User: The target is a NIPSNAP family protein from Pseudomonas: MITCHVRYAIDPYQLPAFESYSRQWIGVVTRMGGQHHGYFLPAEGANNIAYCLFSFANLAEYERYRKESELDEECIRLVAEATQQRFILSYERTFLRPVLD

The starting nanobody, numbered sequentially along its chain, is: QVQLQESGGGLVQAGGSLRLSCAASGRISDKYYLGWYRQAPGKERELVATISTRNKAYYADSVRGRFTIARDNAKNTVYLQMNSLNPEDTAVYYCNAVRWGFGDAGIEDYWGQGTQVTVSS

Predicted complex (target, then binder):
Amino acid sequence: MITCHVRYAIDPYQLPAFESYSRQWIGVVTRMGGQHHGYFLPAEGANNIAYCLFSFANLAEYERYRKESELDEECIRLVAEATQQRFILSYERTFLRPVLD
Amino acid sequence: QVQLQESGGGLVQAGGSLRLSCAASGRISDKYYLGWYRQAPGKERELVATISTRNKAYYADSVRGRFTIARDNAKNTVYLQMNSLNPEDTAVYYCNAVRWGFGDAGIEDYWGQGTQVTVSS
Repeated sequence: MITCHVRYAIDPYQLPAFESYSRQWIGVVTRMGGQHHGYFLPAEGANNIAYCLFSFANLAEYERYRKESELDEECIRLVAEATQQRFILSYERTFLRPVLD
Repeated sequence: QVQLQESGGGLVQAGGSLRLSCAASGRISDKYYLGWYRQAPGKERELVATISTRNKAYYADSVRGRFTIARDNAKNTVYLQMNSLNPEDTAVYYCNAVRWGFGDAGIEDYWGQGTQVTVSS
């Protein structure tokens, strides 16, 4: 199993837009064969940093998901939404080996 | 660096057609989502059409069936064919190229300066 960790720098004035975007991506990852562990939005402390975690069986399955998303109408719309509204200012993606127990 | 320049805007009567072009100064590879966005006076910028890194087009509901986006990698250009134009299509149209998802380079997000489209009734 491989876990994708994403750290987002977001526009704090657009948290509701980022939350809506996040809920839709949870559904995307799940229907494309991933296990989503959630988005984590600002609560206390910094108001502009969010995290996301999801897993696939291996990197090959993650790559398959990415290629499928580039043909998926919902994913393309979500990319356009983030492009237009600019609620994601930057991100960093890291692939990790999970230790869950 | 990528610089984008729109052309093909102008004044057209309702029911008419226009073709917008967006030329890139740098190579626009299959790593970029390409798109057309528009902004009417007093309104927010909105998506018109986008074409994914795998050449899948997506259209706003207001233009679906009337507009067609296409990319020409050999000419480093993206097009928007606009048919059956109506006054609600009047706006400044912006070309966009964005590269998402490959982490160590950050986000590459390029916008043109815009071209005016005016549809008279």

Expert: The structures are computed rather than measured, as is every judgement of whether a swap strengthens, weakens or maintains binding.

User: With the starting nanobody as the template, what do G101Q and F102W do?

Expert: Predicted binding is essentially unchanged. In the binder's CDR3, Gly101 makes backbone hydrogen bonds to target Tyr91 and Arg93, and Gln101 keeps only the first. Phe102 just grazes those two residues, whereas Trp102 rests against target Tyr62 and Phe95. Binder Trp100 also loses target Val79. Gains and losses may cancel, and the template stays.

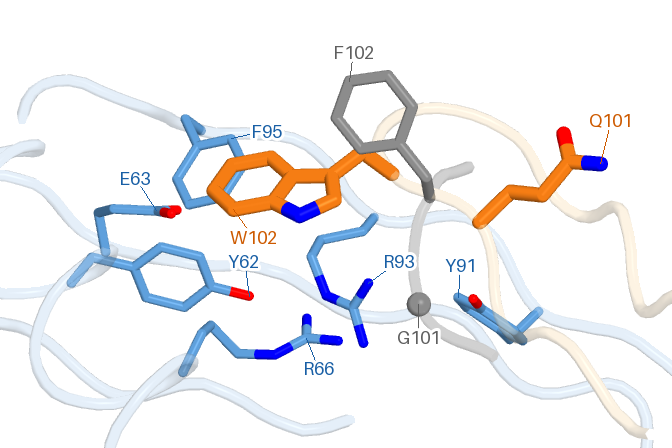
G101Q and F102W near target Tyr62, Tyr91, Arg93 and Phe95, with old side chains gray, new ones orange and target residues blue. Throughout, dashed lines are the polar contacts of just the one model drawn; a bond that most other predictions lack is treated as absent in the text.

User: What about Y58N, in CDR2?

Expert: Computed binding goes down sharply. The Tyr58 ring lies against Glu73, Ile76 and Arg77 on a target helix, a surface that a small, polar asparagine probably cannot cover. The mutant has no reliable placement on the target, so its contacts are unknown, and Tyr58 stays.

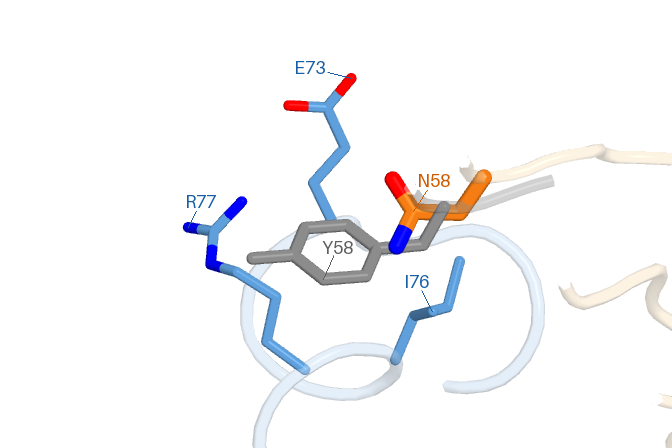
Y58N beside target Glu73, Ile76 and Arg77.

User: How does D109N fare?

Expert: The modelled interaction gets stronger. Asp109, in CDR3, forms a salt bridge with target Arg86, while Asn109 hydrogen bonds to the backbone of target Thr83. The amide is similar in size but can donate a hydrogen bond, which may be worth more here than the charge pair. This mutant becomes the template.

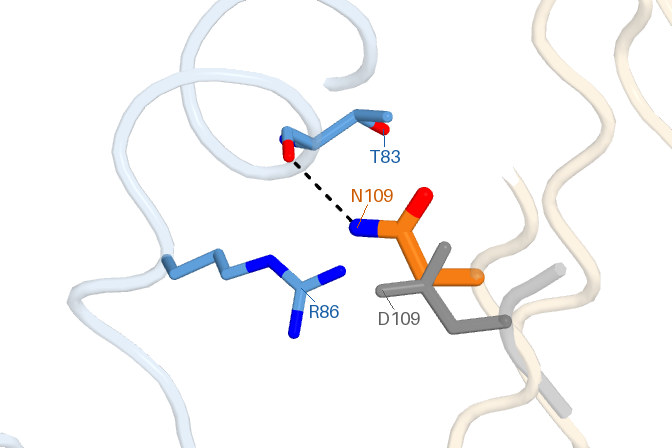
D109N with target Thr83 and Arg86.

User: And S52E?

Expert: Predicted binding is greatly reduced. Ser52, in CDR2, hydrogen bonds to the backbone of target Glu70 and sits against Ile76. No dependable pose emerges for the mutant, but a longer, negative side chain plausibly crowds this spot and repels Glu70. The swap is dropped.

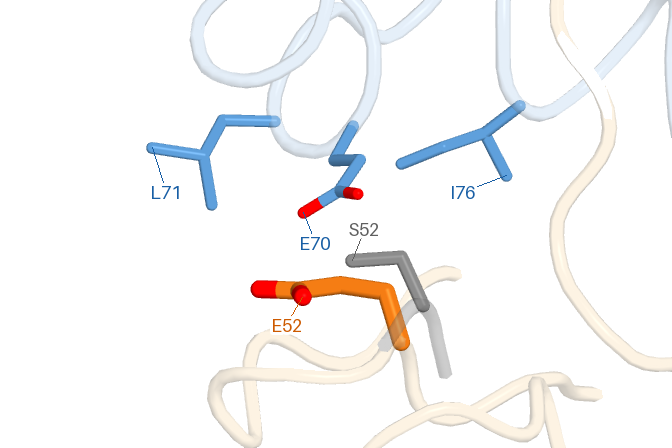
S52E near target Glu70, Leu71 and Ile76.

User: What happens with F102G, D104P and A105R together?

Expert: Computed binding goes up. In the current template, Phe102 contacts target Tyr62, Arg66, Arg93 and Phe95, whereas Gly102 only brushes Tyr91 and Glu92. Position 104 has no lasting target contact before or after, and Arg105 gives up alanine's faint touch on Ser90 and Tyr91. Binder Tyr33 also loses target Ile76. The contacts do not explain the gain, and all three CDR3 swaps enter the template.

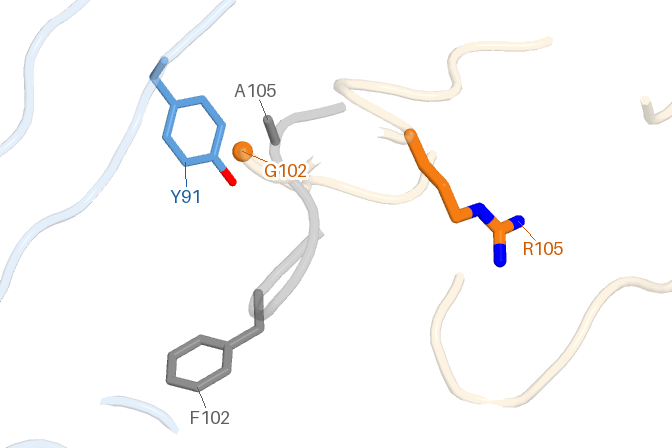
F102G and A105R near target Tyr91, with the old binder overlaid on the new pose.

User: What do Y33L, Y58K and G102H give?

Expert: The modelled interaction gets much weaker. In the template, Tyr33 of CDR1 meets target Val79, Tyr58 covers Glu73, Ile76 and Arg77, and Gly102 makes little contact. The mutant cannot be placed with confidence. Losing two aromatic rings is a likely cause, though the swaps cannot be separated, and none is kept.

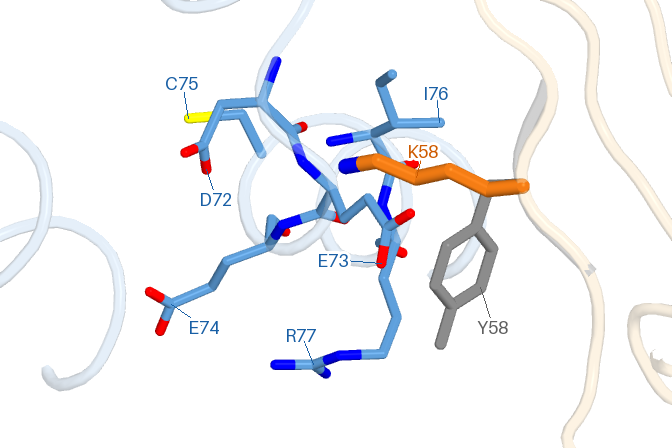
Y58K, overlaid on the earlier pose, near target Glu73, Ile76 and Arg77.

User: How about Y33T with G102L?

Expert: Computed binding falls steeply. Thr33 loses the tyrosine's contact with target Val79 and finds no steady replacement, while Leu102 merely skims Arg93. Binder Arg54 gains a salt bridge to target Glu70, but Ser52 lets go of Glu70 and Ile76, and Tyr37 loses its hydrogen bond to the backbone of target Ala80. The hold on the helical surface seems to loosen, and the template stands.

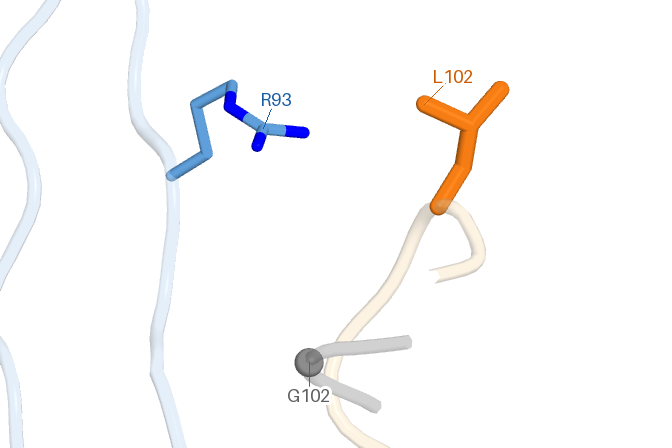
G102L near target Arg93, with the old binder overlaid on the new pose.

User: What comes of R54L and G102P?

Expert: Predicted binding is improved. Leu54, in CDR2, gives up arginine's hydrogen bond to the backbone of target Lys67 but still lies against Lys67, Glu70 and Leu71. Pro102 settles onto target Tyr91, which glycine hardly reaches, although binder Trp100 loses that residue. Target Glu70 gains a hydrogen bond and packing from binder Tyr33, plus a backbone hydrogen bond from Thr53. Leucine may suit a site beside a lysine and a leucine, and proline may steady CDR3, but neither effect is isolated. Both swaps join the template.

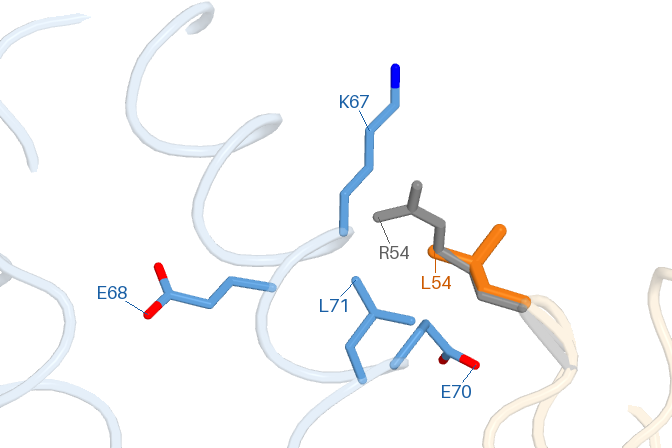
R54L with target Lys67, Glu70 and Leu71.

User: And S52G, Y58R and G103D?

Expert: They weaken the modelled interaction severely. The swaps remove the serine hydroxyl suited to bonding target Glu70 and the ring covering Glu73, Ile76 and Arg77. They also replace Gly103, whose backbone pairs with that of target Tyr91. Any of these could matter, and there is no trustworthy pose to inspect. None is carried forward.

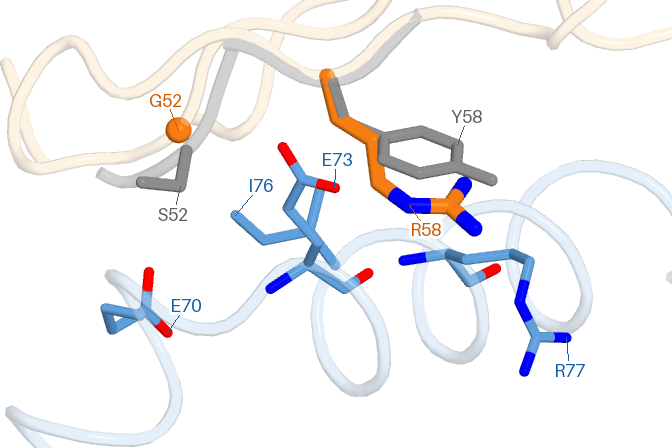
S52G and Y58R, overlaid on the earlier pose, near target Glu70, Glu73, Ile76 and Arg77.

User: What does T53I do alone?

Expert: Computed binding goes down. Thr53, in CDR2, touches target Glu70 and hydrogen bonds to it through both backbone and side chain. Isoleucine keeps the touch but neither bond, suggesting that the hydroxyl matters. In CDR3, Trp100 gains a backbone hydrogen bond to target Tyr91 as Gly103 loses one. The template keeps threonine.

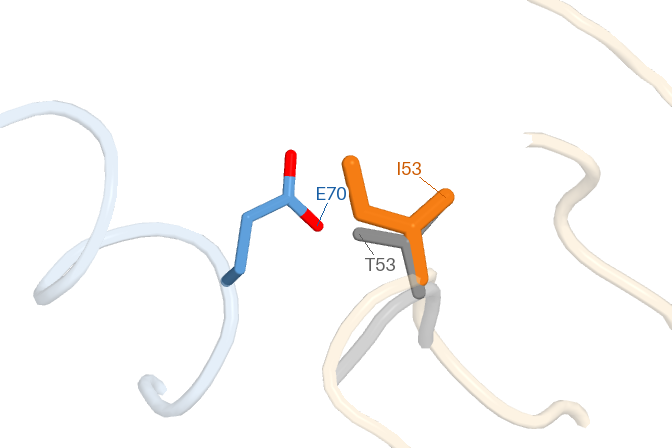
T53I beside target Glu70.

User: What about T50Y, L54P and P102R?

Expert: Predicted binding is much reduced. Thr50, in CDR2, scarcely reaches target Ile76, while Tyr50 contacts Ile76, Val79 and Ala80. However, Pro54 loses target Lys67, and Arg102 trades Tyr91 for a salt bridge with Glu63, close to the like charge of Arg66. Target Glu70 loses its contacts with binder Tyr33 and its backbone bond from Thr53. These costs apparently outweigh the gains, which include a salt bridge from binder Lys56 to target Glu73. The mutant is set aside.

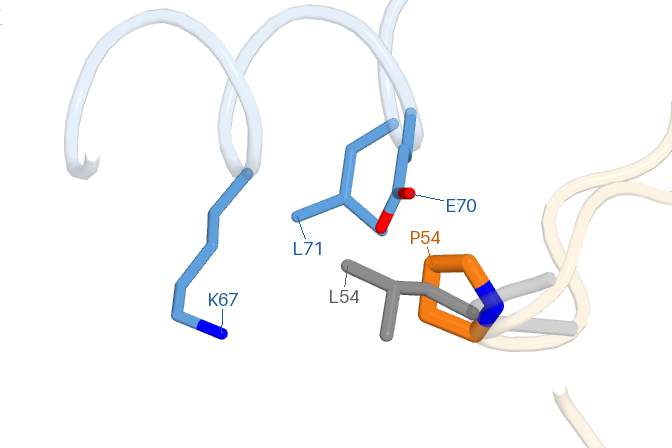
L54P near target Lys67, Glu70 and Leu71.

User: How do Y33G and W100S turn out?

Expert: The modelled interaction becomes far weaker. Binder Tyr33 spans target Glu70, Ile76 and Val79, and Trp100 covers Val79, Ala82 and Ile88. Glycine and serine are presumably too small for this largely hydrophobic surface, though the mutant's position is too uncertain to show it. Both aromatics stay.

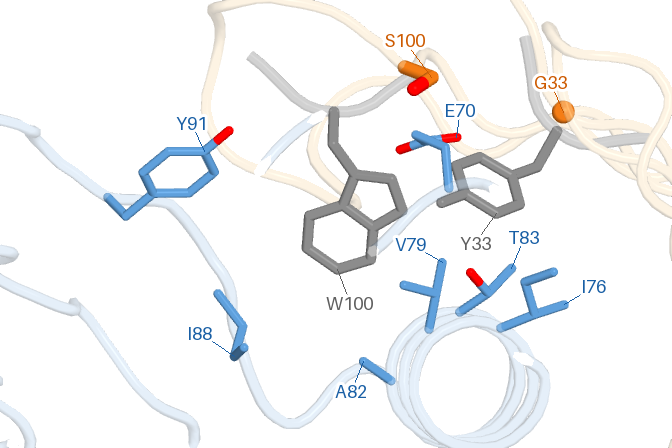
Y33G and W100S, overlaid on the earlier pose, near target Glu70, Ile76, Val79, Ala82 and Ile88.

User: What is the effect of W100P, P102V and N109Y?

Expert: Computed binding drops a long way. Pro100 leaves the tryptophan's hydrophobic patch and only grazes target Arg66 and Tyr91, while Val102 exchanges packing on Tyr91 for a light touch on Arg93. Tyr109 meets target Thr83 and Arg86 and hydrogen bonds to the backbone of Ile88 instead of Thr83. Binder Gly103 loses its bond to Tyr91, and binder Arg64 its salt bridge to target Glu73. The new tyrosine contacts seem unable to compensate, so the template holds.

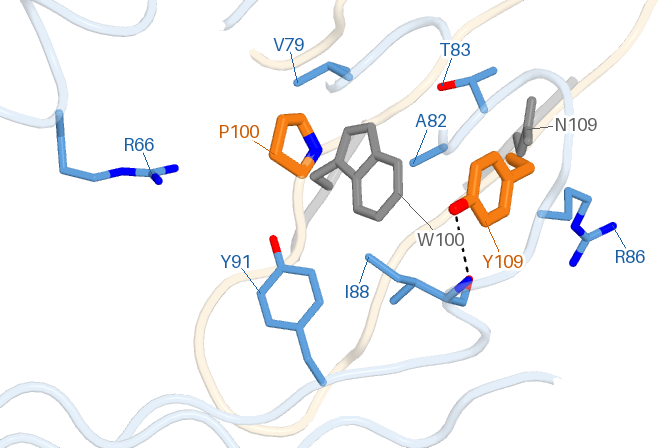
W100P and N109Y among target Val79, Ala82, Thr83, Arg86 and Ile88.

User: And Y33S by itself?

Expert: Predicted binding is heavily reduced. Tyrosine hydrogen bonds to target Glu70 and lies against Ile76 and Val79, whereas serine makes no stable contact. Binder Tyr37, Ser52 and Thr53 also lose contacts with target Ala80, Ile76 and Glu70, respectively. This single swap suggests that a hydroxyl is not enough without the ring's reach and bulk. Tyr33 is retained.

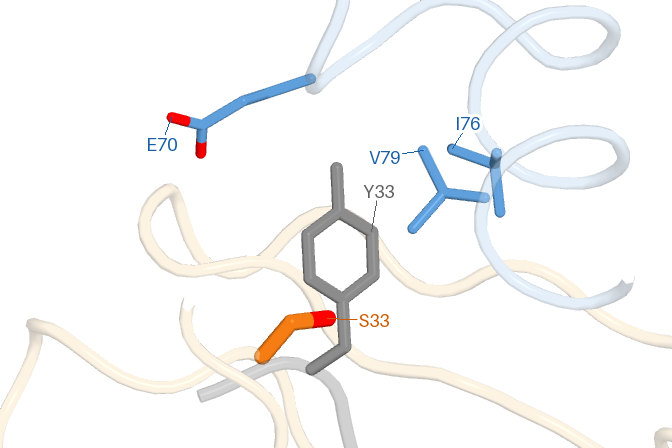
Y33S with target Glu70, Ile76 and Val79.

User: What follows from W100N, P102W and I107V?

Expert: The modelled interaction weakens greatly. Asn100 hydrogen bonds to target Glu70 but abandons Val79, Ala82 and Ile88. Trp102 rests on target Tyr91 as proline does. Ile107 sits against target Ile88 and Tyr91, while the shorter valine only skims Ile88, Leu89 and Ser90. The binder's Arg64 salt bridge and Gly103 backbone bond disappear too. Lost hydrophobic packing is a plausible cause, and the swaps are discarded.

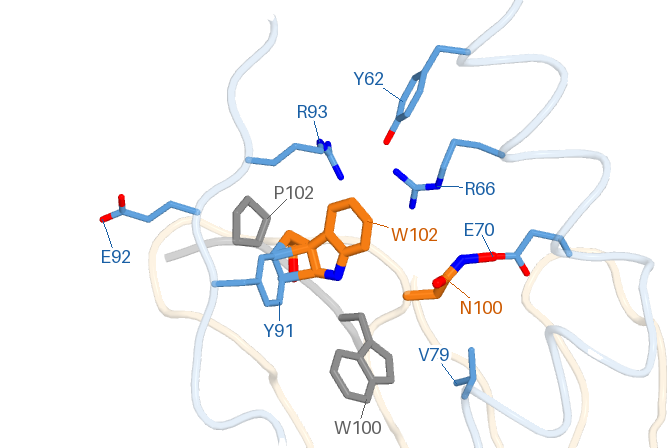
W100N and P102W near target Glu70, Val79 and Tyr91.

User: What do Y33N, G101D and P102G do?

Expert: Computed binding goes far down. The pose shifts, and Asn33 retains only a faint contact with target Glu70. Asp101 replaces glycine's backbone bond to target Tyr91 with one to Tyr62 and adds a salt bridge to Arg93, while Gly102 leaves Tyr91. Binder Ser52 loses Glu70 and Ile76, Tyr37 loses its bond to Ala80, and Arg45 nears the like charge of target Arg86. The Y33S result makes the lost ring a suspect, although the other swaps may contribute. The template is unchanged.

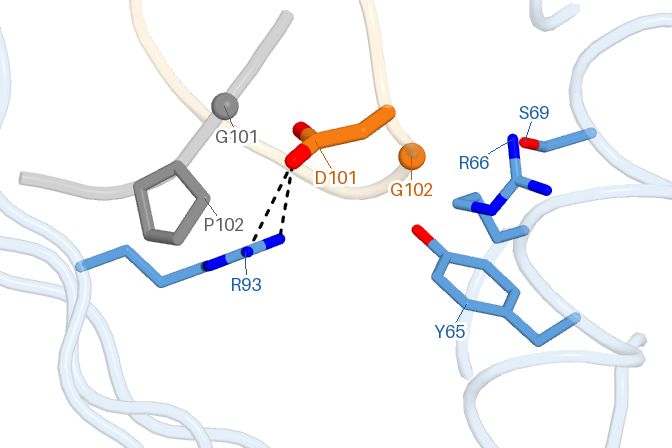
G101D and P102G near target Tyr65, Arg66, Ser69 and Arg93, with the old binder overlaid on the new pose.

User: Which design is best overall?

Expert: It carries R54L, F102P, D104P, A105R and D109N, with a confidently modelled interface and far stronger predicted binding than the start: QVQLQESGGGLVQAGGSLRLSCAASGRISDKYYLGWYRQAPGKERELVATISTLNKAYYADSVRGRFTIARDNAKNTVYLQMNSLNPEDTAVYYCNAVRWGPGPRGIENYWGQGTQVTVSS

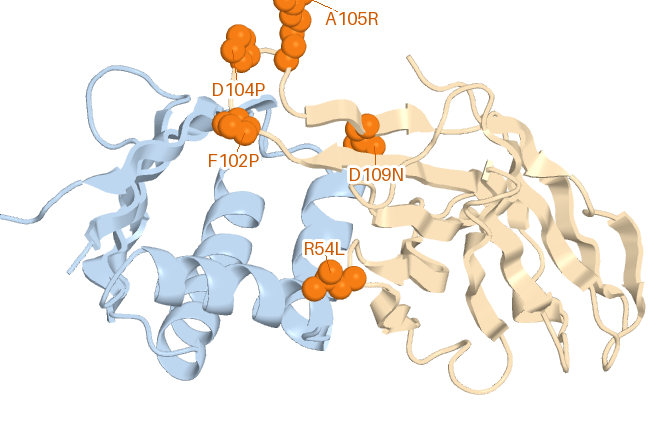
The whole final complex, with the target pale blue, the binder pale orange and side chains that differ from the start as orange spheres.

User: What does this target want from a binder?

Expert: The predictions favor aromatic cover for its helical surface: binder Tyr33 over target Glu70, Ile76 and Val79, Tyr58 over Glu73, Ile76 and Arg77, and Trp100 over Val79, Ala82 and Ile88. Single swaps support both tyrosines, while the case for tryptophan rests on combined ones. Near target Glu70, they favor small hydroxyl side chains at binder positions 52 and 53, and near target Thr83, asparagine over aspartate at 109.

Binder Leu54 and Pro102 are favored as a pair, in a design where Gly101 and Gly103 make backbone bonds to target Tyr91 and Ile107 lies against it. The predictions argue against shrinking those three aromatics, placing a long acidic side chain at 52 or removing the hydroxyl at 53. A new salt bridge is no guarantee of better computed binding when packing and hydrogen bonds are lost along the way.